# An antibody Fv against a PE domain-containing protein

The starting design is an antibody Fv whose loops lie across a helical surface of its target, a PE domain-containing protein from Amycolatopsis. Every structure and binding effect described here comes from computation, and none from experiment.

Target: MATGGADPAGSGFAMDAAGLTAVIRLWEDQLAQVVADGREIEEILAVFRAPGTDPASVEYAAAGADSLRTLREQNESMRRYVQDYLGRLRTARDRTVEADRANADLGRLR

Starting design: VH: EVQLLESGGGLVQPGGSLRLSCAASGLTFSIRLSTWVRQAPGKGLEWVSGILVRLSITYYADSVKGRFTISRDNSKNTLYLQMNSLRAEDTAVYYCAKEDKRDFTLDYWGQGTLVTVSS VL: DIQMTQSPSSLSASVGDRVTITCRSSQGIYSYLAWYQQKPEKAPQSLIYAASILASGVPSRFSGSGSGTDFTLTISNLQPEDFATYYCQQFKVPTRTFGGGTKVEIK

Modelled complex:
Amino acid sequence: MATGGADPAGSGFAMDAAGLTAVIRLWEDQLAQVVADGREIEEILAVFRAPGTDPASVEYAAAGADSLRTLREQNESMRRYVQDYLGRLRTARDRTVEADRANADLGRLR
Amino acid sequence: EVQLLESGGGLVQPGGSLRLSCAASGLTFSIRLSTWVRQAPGKGLEWVSGILVRLSITYYADSVKGRFTISRDNSKNTLYLQMNSLRAEDTAVYYCAKEDKRDFTLDYWGQGTLVTVSS
Amino acid sequence: DIQMTQSPSSLSASVGDRVTITCRSSQGIYSYLAWYQQKPEKAPQSLIYAASILASGVPSRFSGSGSGTDFTLTISNLQPEDFATYYCQQFKVPTRTFGGGTKVEIK
Repeated sequence: MATGGADPAGSGFAMDAAGLTAVIRLWEDQLAQVVADGREIEEILAVFRAPGTDPASVEYAAAGADSLRTLREQNESMRRYVQDYLGRLRTARDRTVEADRANADLGRLR
Repeated sequence: EVQLLESGGGLVQPGGSLRLSCAASGLTFSIRLSTWVRQAPGKGLEWVSGILVRLSITYYADSVKGRFTISRDNSKNTLYLQMNSLRAEDTAVYYCAKEDKRDFTLDYWGQGTLVTVSS
Repeated sequence: DIQMTQSPSSLSASVGDRVTITCRSSQGIYSYLAWYQQKPEKAPQSLIYAASILASGVPSRFSGSGSGTDFTLTISNLQPEDFATYYCQQFKVPTRTFGGGTKVEIK
């Protein structure tokens, strides 16, 4: 139980650098999936066409395209959220690493 | 490990034709897009053509549309680029590169084959 | 096609330096951007995908940022093996255009 980790109530639910690295990897996997989903939406939009030329087919395709564009926007919002959250996690990990180094250096000073 | 090996490059006169091949070995289940990328001597990378593996939809850079045809033979696990009406500006090293389903990046590259178009 | 513009076209740096390379797209591409490293007479290798996710095995001194039209690759604590040419590539549309490249040379 190092001095930096001596508060189990605070440290037991706060993550050390290794724990933050593991969480970062999990969220990187989520970001990867969100990006993959966004690319699938773009590929569908690139080939989406009306099944016929009658007014009902054209109107149905337009509604479908609008739904896909809405899904694209929702996907981009999720990607932005996850990427921003990853940024905060990486900052927290970097601060934890620097704090651990500073404490180790102080422990060697007598 | 996925390995890609290009072949079919060489010297050809303007207006000529060549067919490039890219043989793939290893586990290729995860490939989404197979592409050709070229690099003229001393220049940057240029995306040339791609084929979506599952849907067999083909795409071309404007600079090669109507002259180049991408195709593949699943039984031989081979990607092709048929290049017709070749021009001096088509001179380049041609890379076969393949995109993984998960990250949409070109994770697998061959070593390239040189095409020289010169009179 | 979406045009990708990299800057600078070349730069000189020393081991230990921090270098920054920029990439700009002619239209919005969200975060559908990849970075590649190419050493002389070798095929390119993936560095970064989705603007900010390190490819497997890439050292943490590499980082990427940006979305929309403006993107940045940063190499902190430059190492001898990092002297190479770097390319961005958009994957928003099927015609996966590359940037013009940035050559990083030893000072």

Binder residues are marked HC (heavy chain) or LC (light chain) and numbered sequentially along each chain; unmarked residues belong to the target.

LC Y32, A50 and F91 gather around V35, while HC F104 lies against A36 and R39. Toward the edges, LC I53 covers L31 and A32, LC S31 hydrogen bonds to R79 and Q83, and HC R32 forms salt bridges with E40 and E43. Each round makes its replacements in the incumbent, the best design so far, and is judged against it.

## The central helix

HC L52 only grazes E43, whereas LC Y32 rests on V35, G38 and R39. What happens with HC L52I and LC Y32N together? Predicted affinity rises, and both enter the incumbent. The isoleucine settles against E43 and LC I53 gains contact with E28, though the asparagine hardly reaches V35 and R39. Better packing elsewhere may outweigh the lost ring, but the two effects cannot be separated.

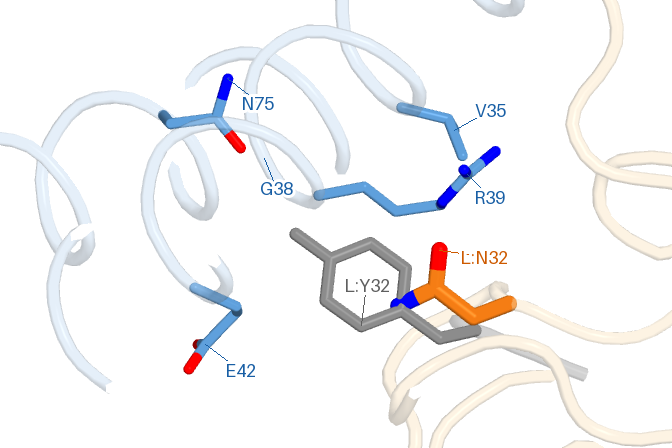
LC Y32N near target V35, G38 and R39, with the old side chain gray, the new one orange and target residues blue. In every panel, a dashed line is a polar contact in that particular model; the description keeps to bonds found in a majority of the models.

LC I53 now spans E28, L31 and A32, and LC F91 lies against V35 and R39. How do LC I53P and F91W fare? Predicted affinity falls sharply, and the variant cannot be placed reliably. Proline may distort its loop, or tryptophan may crowd the center.

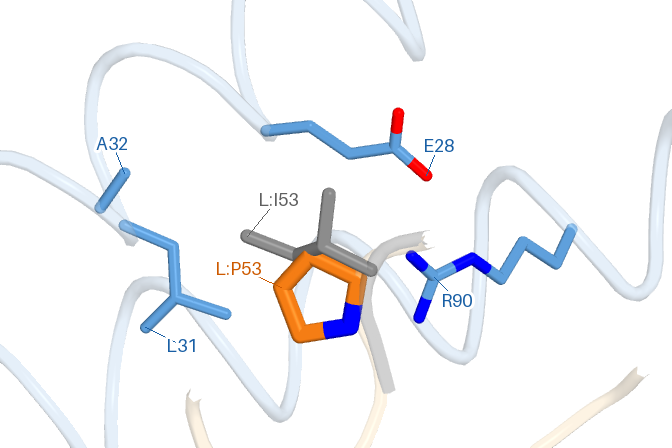
LC I53P, overlaid on the earlier pose, beside target E28, L31 and A32.

## The light chain by E76 and R79

LC Y30 leans on E76. What does LC Y30H, with its smaller ring, do? It is predicted to destabilize the complex. The pose is uncertain, so we can only suppose that histidine covers this patch less well.

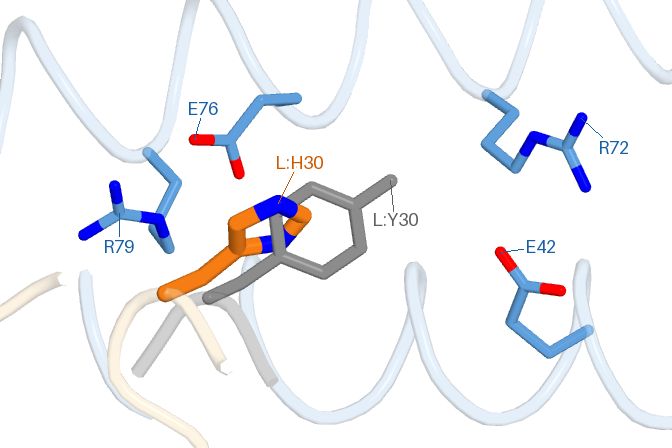
LC Y30H near target R72, E76 and R79.

LC S31 hydrogen bonds to R79 and Q83, and the backbone of LC S52 to R90. What follows from LC S31V with S52R? Predicted affinity falls a long way, and no dependable pose emerges. Valine has no hydroxyl to offer, and the new arginine could repel R90; either might be responsible.

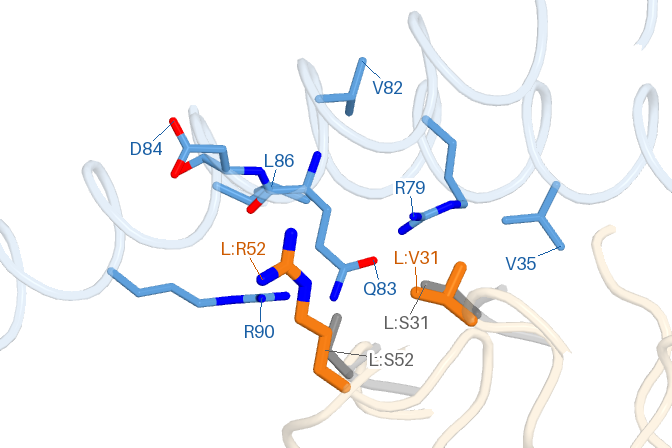
LC S31V and S52R, overlaid on the earlier pose, with target R79, Q83 and R90.

Return to LC Y30, resting on E76. What if LC Y30G removes the side chain altogether? This is predicted to destabilize the complex severely, again leaving the pose unresolved. Glycine offers no packing surface and may loosen the loop, which could explain a greater loss than with histidine.

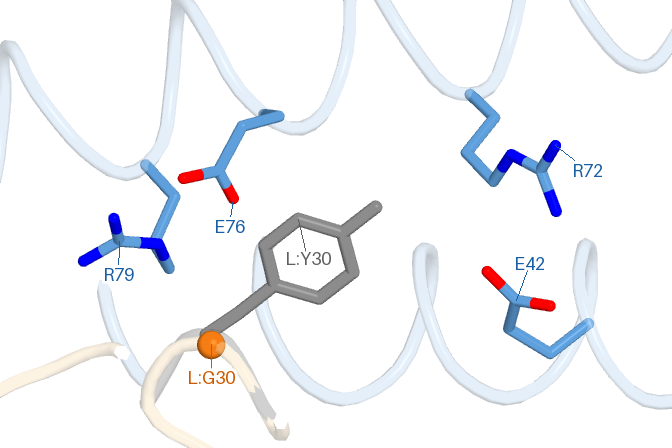
LC Y30G, overlaid on the earlier pose, near target R72, E76 and R79.

## Around R39 and its neighbors

HC F104 covers V35, A36 and R39, while LC N32 still only brushes V35 and R39. What comes of HC F104T with LC N32Y, a return to the original tyrosine? Predicted affinity rises greatly, and both are carried forward. Threonine keeps V35 and A36, and tyrosine lies over V35 and G38, where glycine leaves room for a ring. HC R32 also gains contact with R39, and LC K92 a salt bridge with E42. The two side chains may share the space better, though neither can take the credit alone.

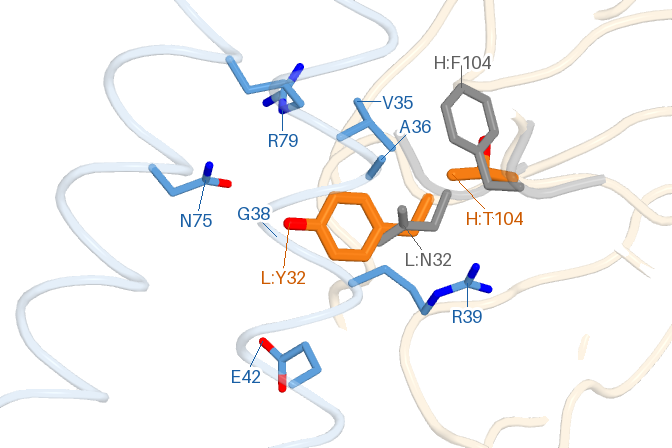
LC N32Y and HC F104T around target V35, A36, G38 and R39.

HC R32 pairs with E40 and E43 but also presses against the like-charged R39; HC T104 touches V35 and A36. Where do HC R32N and T104D lead? Predicted affinity falls steeply, with no trustworthy pose. Asparagine cannot form salt bridges, and aspartate would bring charge to a nonpolar patch, where shedding water is costly. Their shares of the loss are unknown.

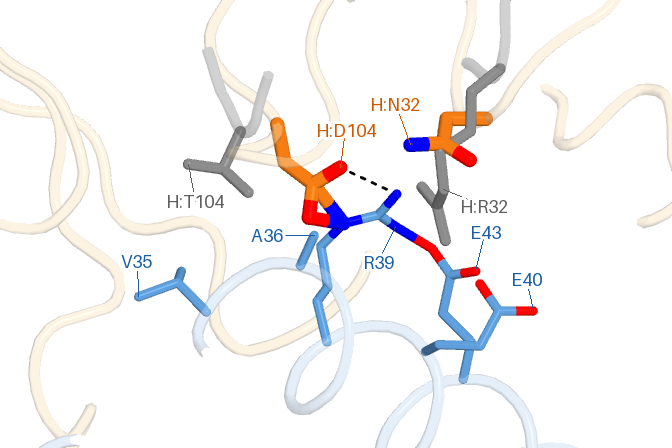
HC R32N and T104D near target V35, A36, R39, E40 and E43.

With HC R32 still bridging to those glutamates and LC Y30 on E76, what do HC R32G and LC Y30S bring? The pair is predicted to destabilize the complex. Glycine makes no lasting contact, while serine hydrogen bonds to E76 and R79. Those bonds apparently fail to make up for what the pair removes.

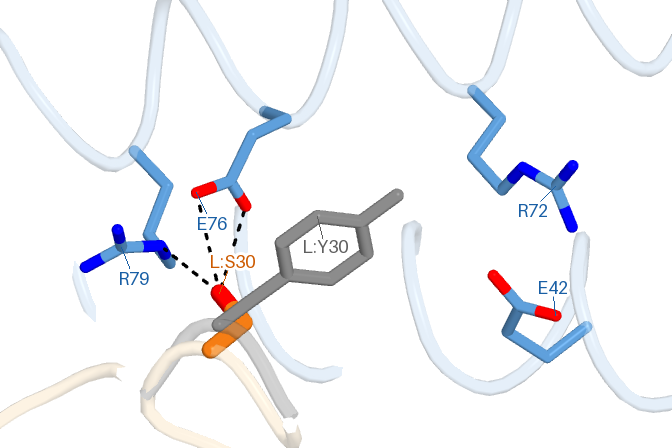
LC Y30S near target E76 and R79.

Now take HC R32M, at the same salt-bridging position, with LC S31I, at the serine bonded to R79 and Q83. How do these nonpolar side chains fare? Predicted affinity falls heavily, and the binding geometry is in doubt. Both forfeit polar interactions, so the loss cannot be pinned on one.

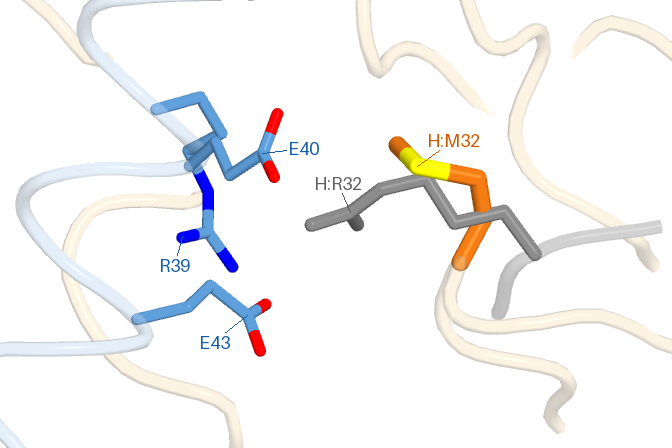
HC R32M near target R39, E40 and E43.

LC R96 makes a salt bridge with E43 but sits close to the positive R39. What is the effect of LC R96Y? It is predicted to stabilize the complex and joins the incumbent. Tyrosine lies against R39, plausibly turning repulsion into favorable packing. Its neighbors adjust: HC R32 gives up E43 and hydrogen bonds to the A36 backbone, HC L55 meets E43, and HC T104 and LC F91 lose contact with A36 and V35, respectively.

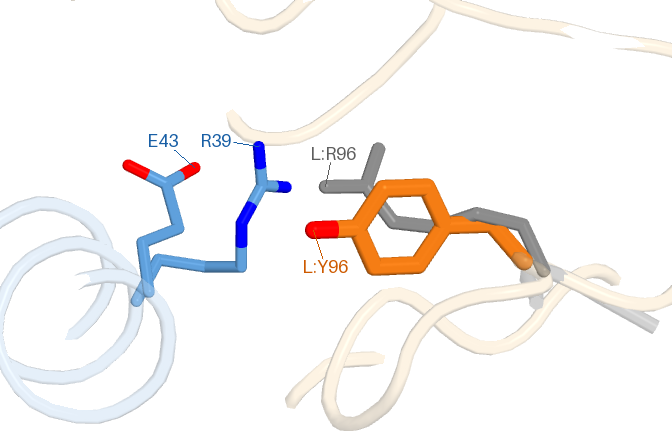
LC R96Y beside target R39 and E43.

## The light chain rim

LC I53 still covers E28, L31 and A32. What does the polar replacement LC I53Q do? Predicted affinity falls markedly. Glutamine keeps only L31, LC S52 loses its hydrogen bonds to R90, and LC Y30 slips off R79. A compact hydrophobic side chain probably seats this edge better than a flexible amide.

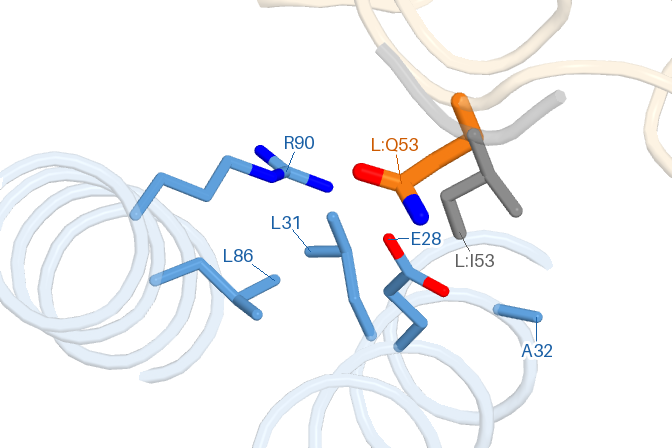
LC I53Q near target E28, L31, A32 and R90.

LC Y30 rests on E76 and R79, and LC F91 now scarcely meets R39. What if LC Y30F and F91Y remove one hydroxyl and add another? This is predicted to destabilize the complex strongly. Phenylalanine keeps the old contacts, and the new tyrosine lies against R39 with a backbone hydrogen bond, but HC T104 and LC A50 both leave V35. Uncovering that valine may matter, although the contacts hardly explain so large a loss.

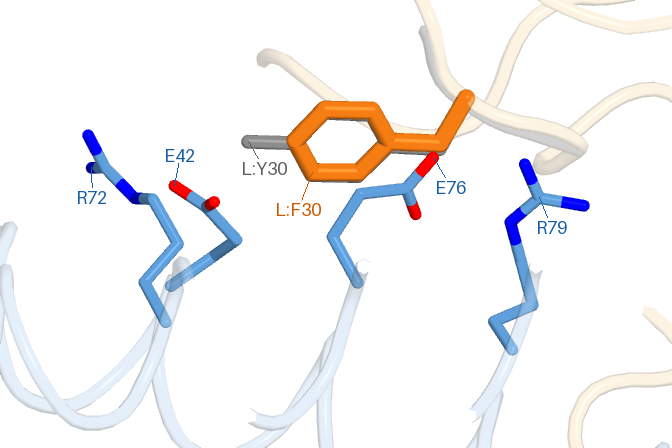
LC Y30F beside target E76 and R79.

Consider LC Y30R, at that ring over E76 and R79, with LC I53L, on the E28, L31 and A32 patch. Which way does the prediction move? Predicted affinity falls far. Leucine keeps the same partners, and arginine forms salt bridges with E42 and E76. However, it also approaches the positive R72, and HC R32 loses its hold on A36 and R39. Repulsion or altered packing may outweigh the new ion pairs.

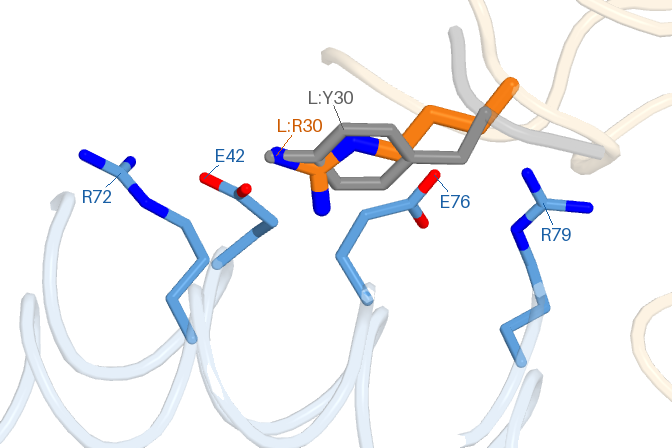
LC Y30R among target E42, R72, E76 and R79.

LC S31 remains hydrogen bonded to R79 and Q83. What does LC S31F do by itself? It is predicted to destabilize the complex greatly. The ring settles on E76 and R79, the serine's bonds vanish, and LC Y30 loses both those partners. Together with the valine and isoleucine variants, this suggests a site suited to something small and polar.

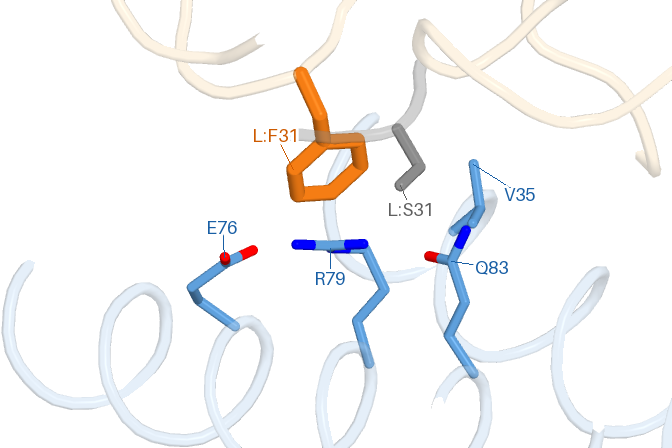
LC S31F near target E76, R79 and Q83.

LC K92 lies along E42 and forms a salt bridge with it. How does LC K92Y compare? Predicted affinity falls substantially. Tyrosine still touches E42 but cannot pair with its charge, the likeliest cause. HC R32 also leaves A36, and LC Y30 leaves R79.

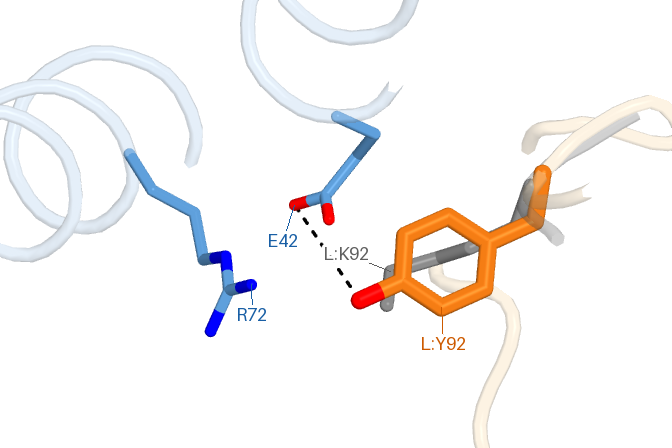
LC K92Y near target E42 and R72.

## The surface around V35 and A36

HC R102 just skims A32, and the small LC A50 sits against V35. What results from HC R102Y with LC A50L? The combination is predicted to destabilize the complex badly. Tyrosine reaches A32 and A36, and leucine reaches L31, V35 and Q83, but the pose shifts and HC R32 comes away from A36 and R39. The added bulk may force a poorer overall fit.

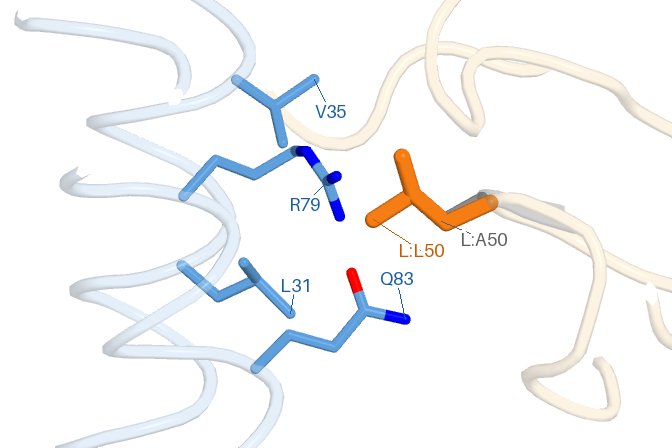
LC A50L, with the old binder overlaid on the new pose, near target L31, V35 and Q83.

HC R32 hydrogen bonds to the A36 backbone and lies against A36 and the like-charged R39. What happens with HC R32G alone? Predicted affinity is essentially unchanged, and the incumbent stays. Glycine holds no steady contact, and LC S31 loses its bond to R79. Perhaps the arginine's favorable contacts and its repulsion roughly cancel. This casts suspicion on the partner replacements in earlier HC R32 rounds, although the arginine then still bridged to E43, so the comparison is imperfect.

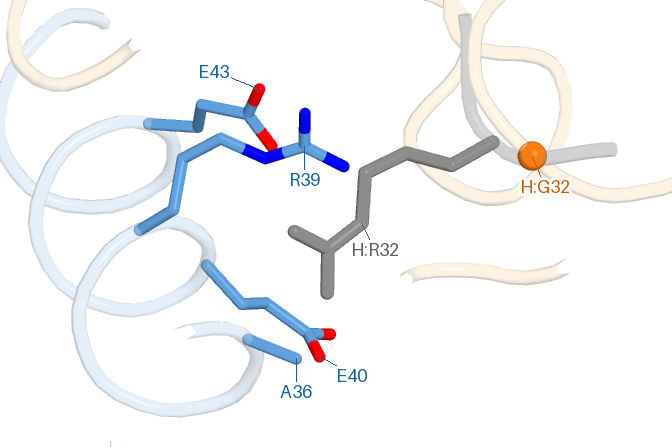
HC R32G near target A36, R39, E40 and E43.

## What this target wants

The best design overall carries HC L52I, HC F104T and LC R96Y, with LC Y32 restored. Its predicted affinity is far above that of the start, and its interface is modelled with confidence.

Final design: VH: EVQLLESGGGLVQPGGSLRLSCAASGLTFSIRLSTWVRQAPGKGLEWVSGIIVRLSITYYADSVKGRFTISRDNSKNTLYLQMNSLRAEDTAVYYCAKEDKRDTTLDYWGQGTLVTVSS VL: DIQMTQSPSSLSASVGDRVTITCRSSQGIYSYLAWYQQKPEKAPQSLIYAASILASGVPSRFSGSGSGTDFTLTISNLQPEDFATYYCQQFKVPTYTFGGGTKVEIK

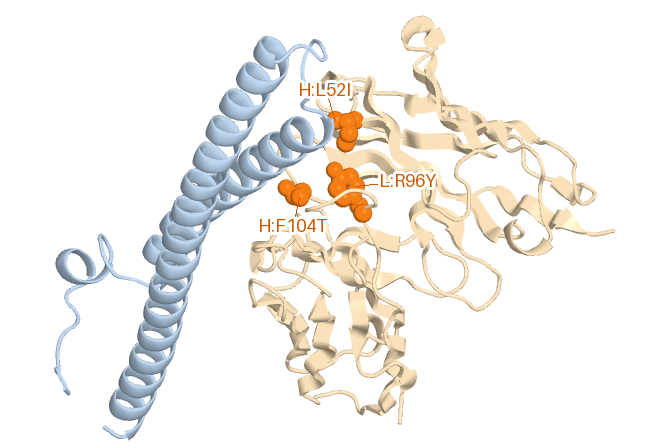
The whole final complex, with the target pale blue, the binder pale orange and side chains that differ from the start shown as orange spheres.

At the center, the predictions favor covering V35 with LC Y32 and the compact LC A50 and HC T104, although these were only varied in pairs. R39 is best met by a neutral ring, LC Y96, with HC E99 supplying an opposite charge.

On the rim, the clearest predicted preferences are tyrosine at LC 30 over E76 and R79, a small hydrogen-bonding serine at LC 31 for R79 and Q83, hydrophobic isoleucine at LC 53 over L31 and A32, and positive lysine at LC 92 for E42. HC CDR2 completes the modelled interface, with HC I52 and L55 on E43, HC I57 on V47 and HC R54 paired with E40. HC R32 appears dispensable in this design.

The predictions argue against shrinking LC Y30, putting bulk at LC 31, making LC 53 polar, removing the charge at LC 92 or keeping a positive charge at LC 96. Added contacts deserve caution when they displace their neighbors or shift the pose.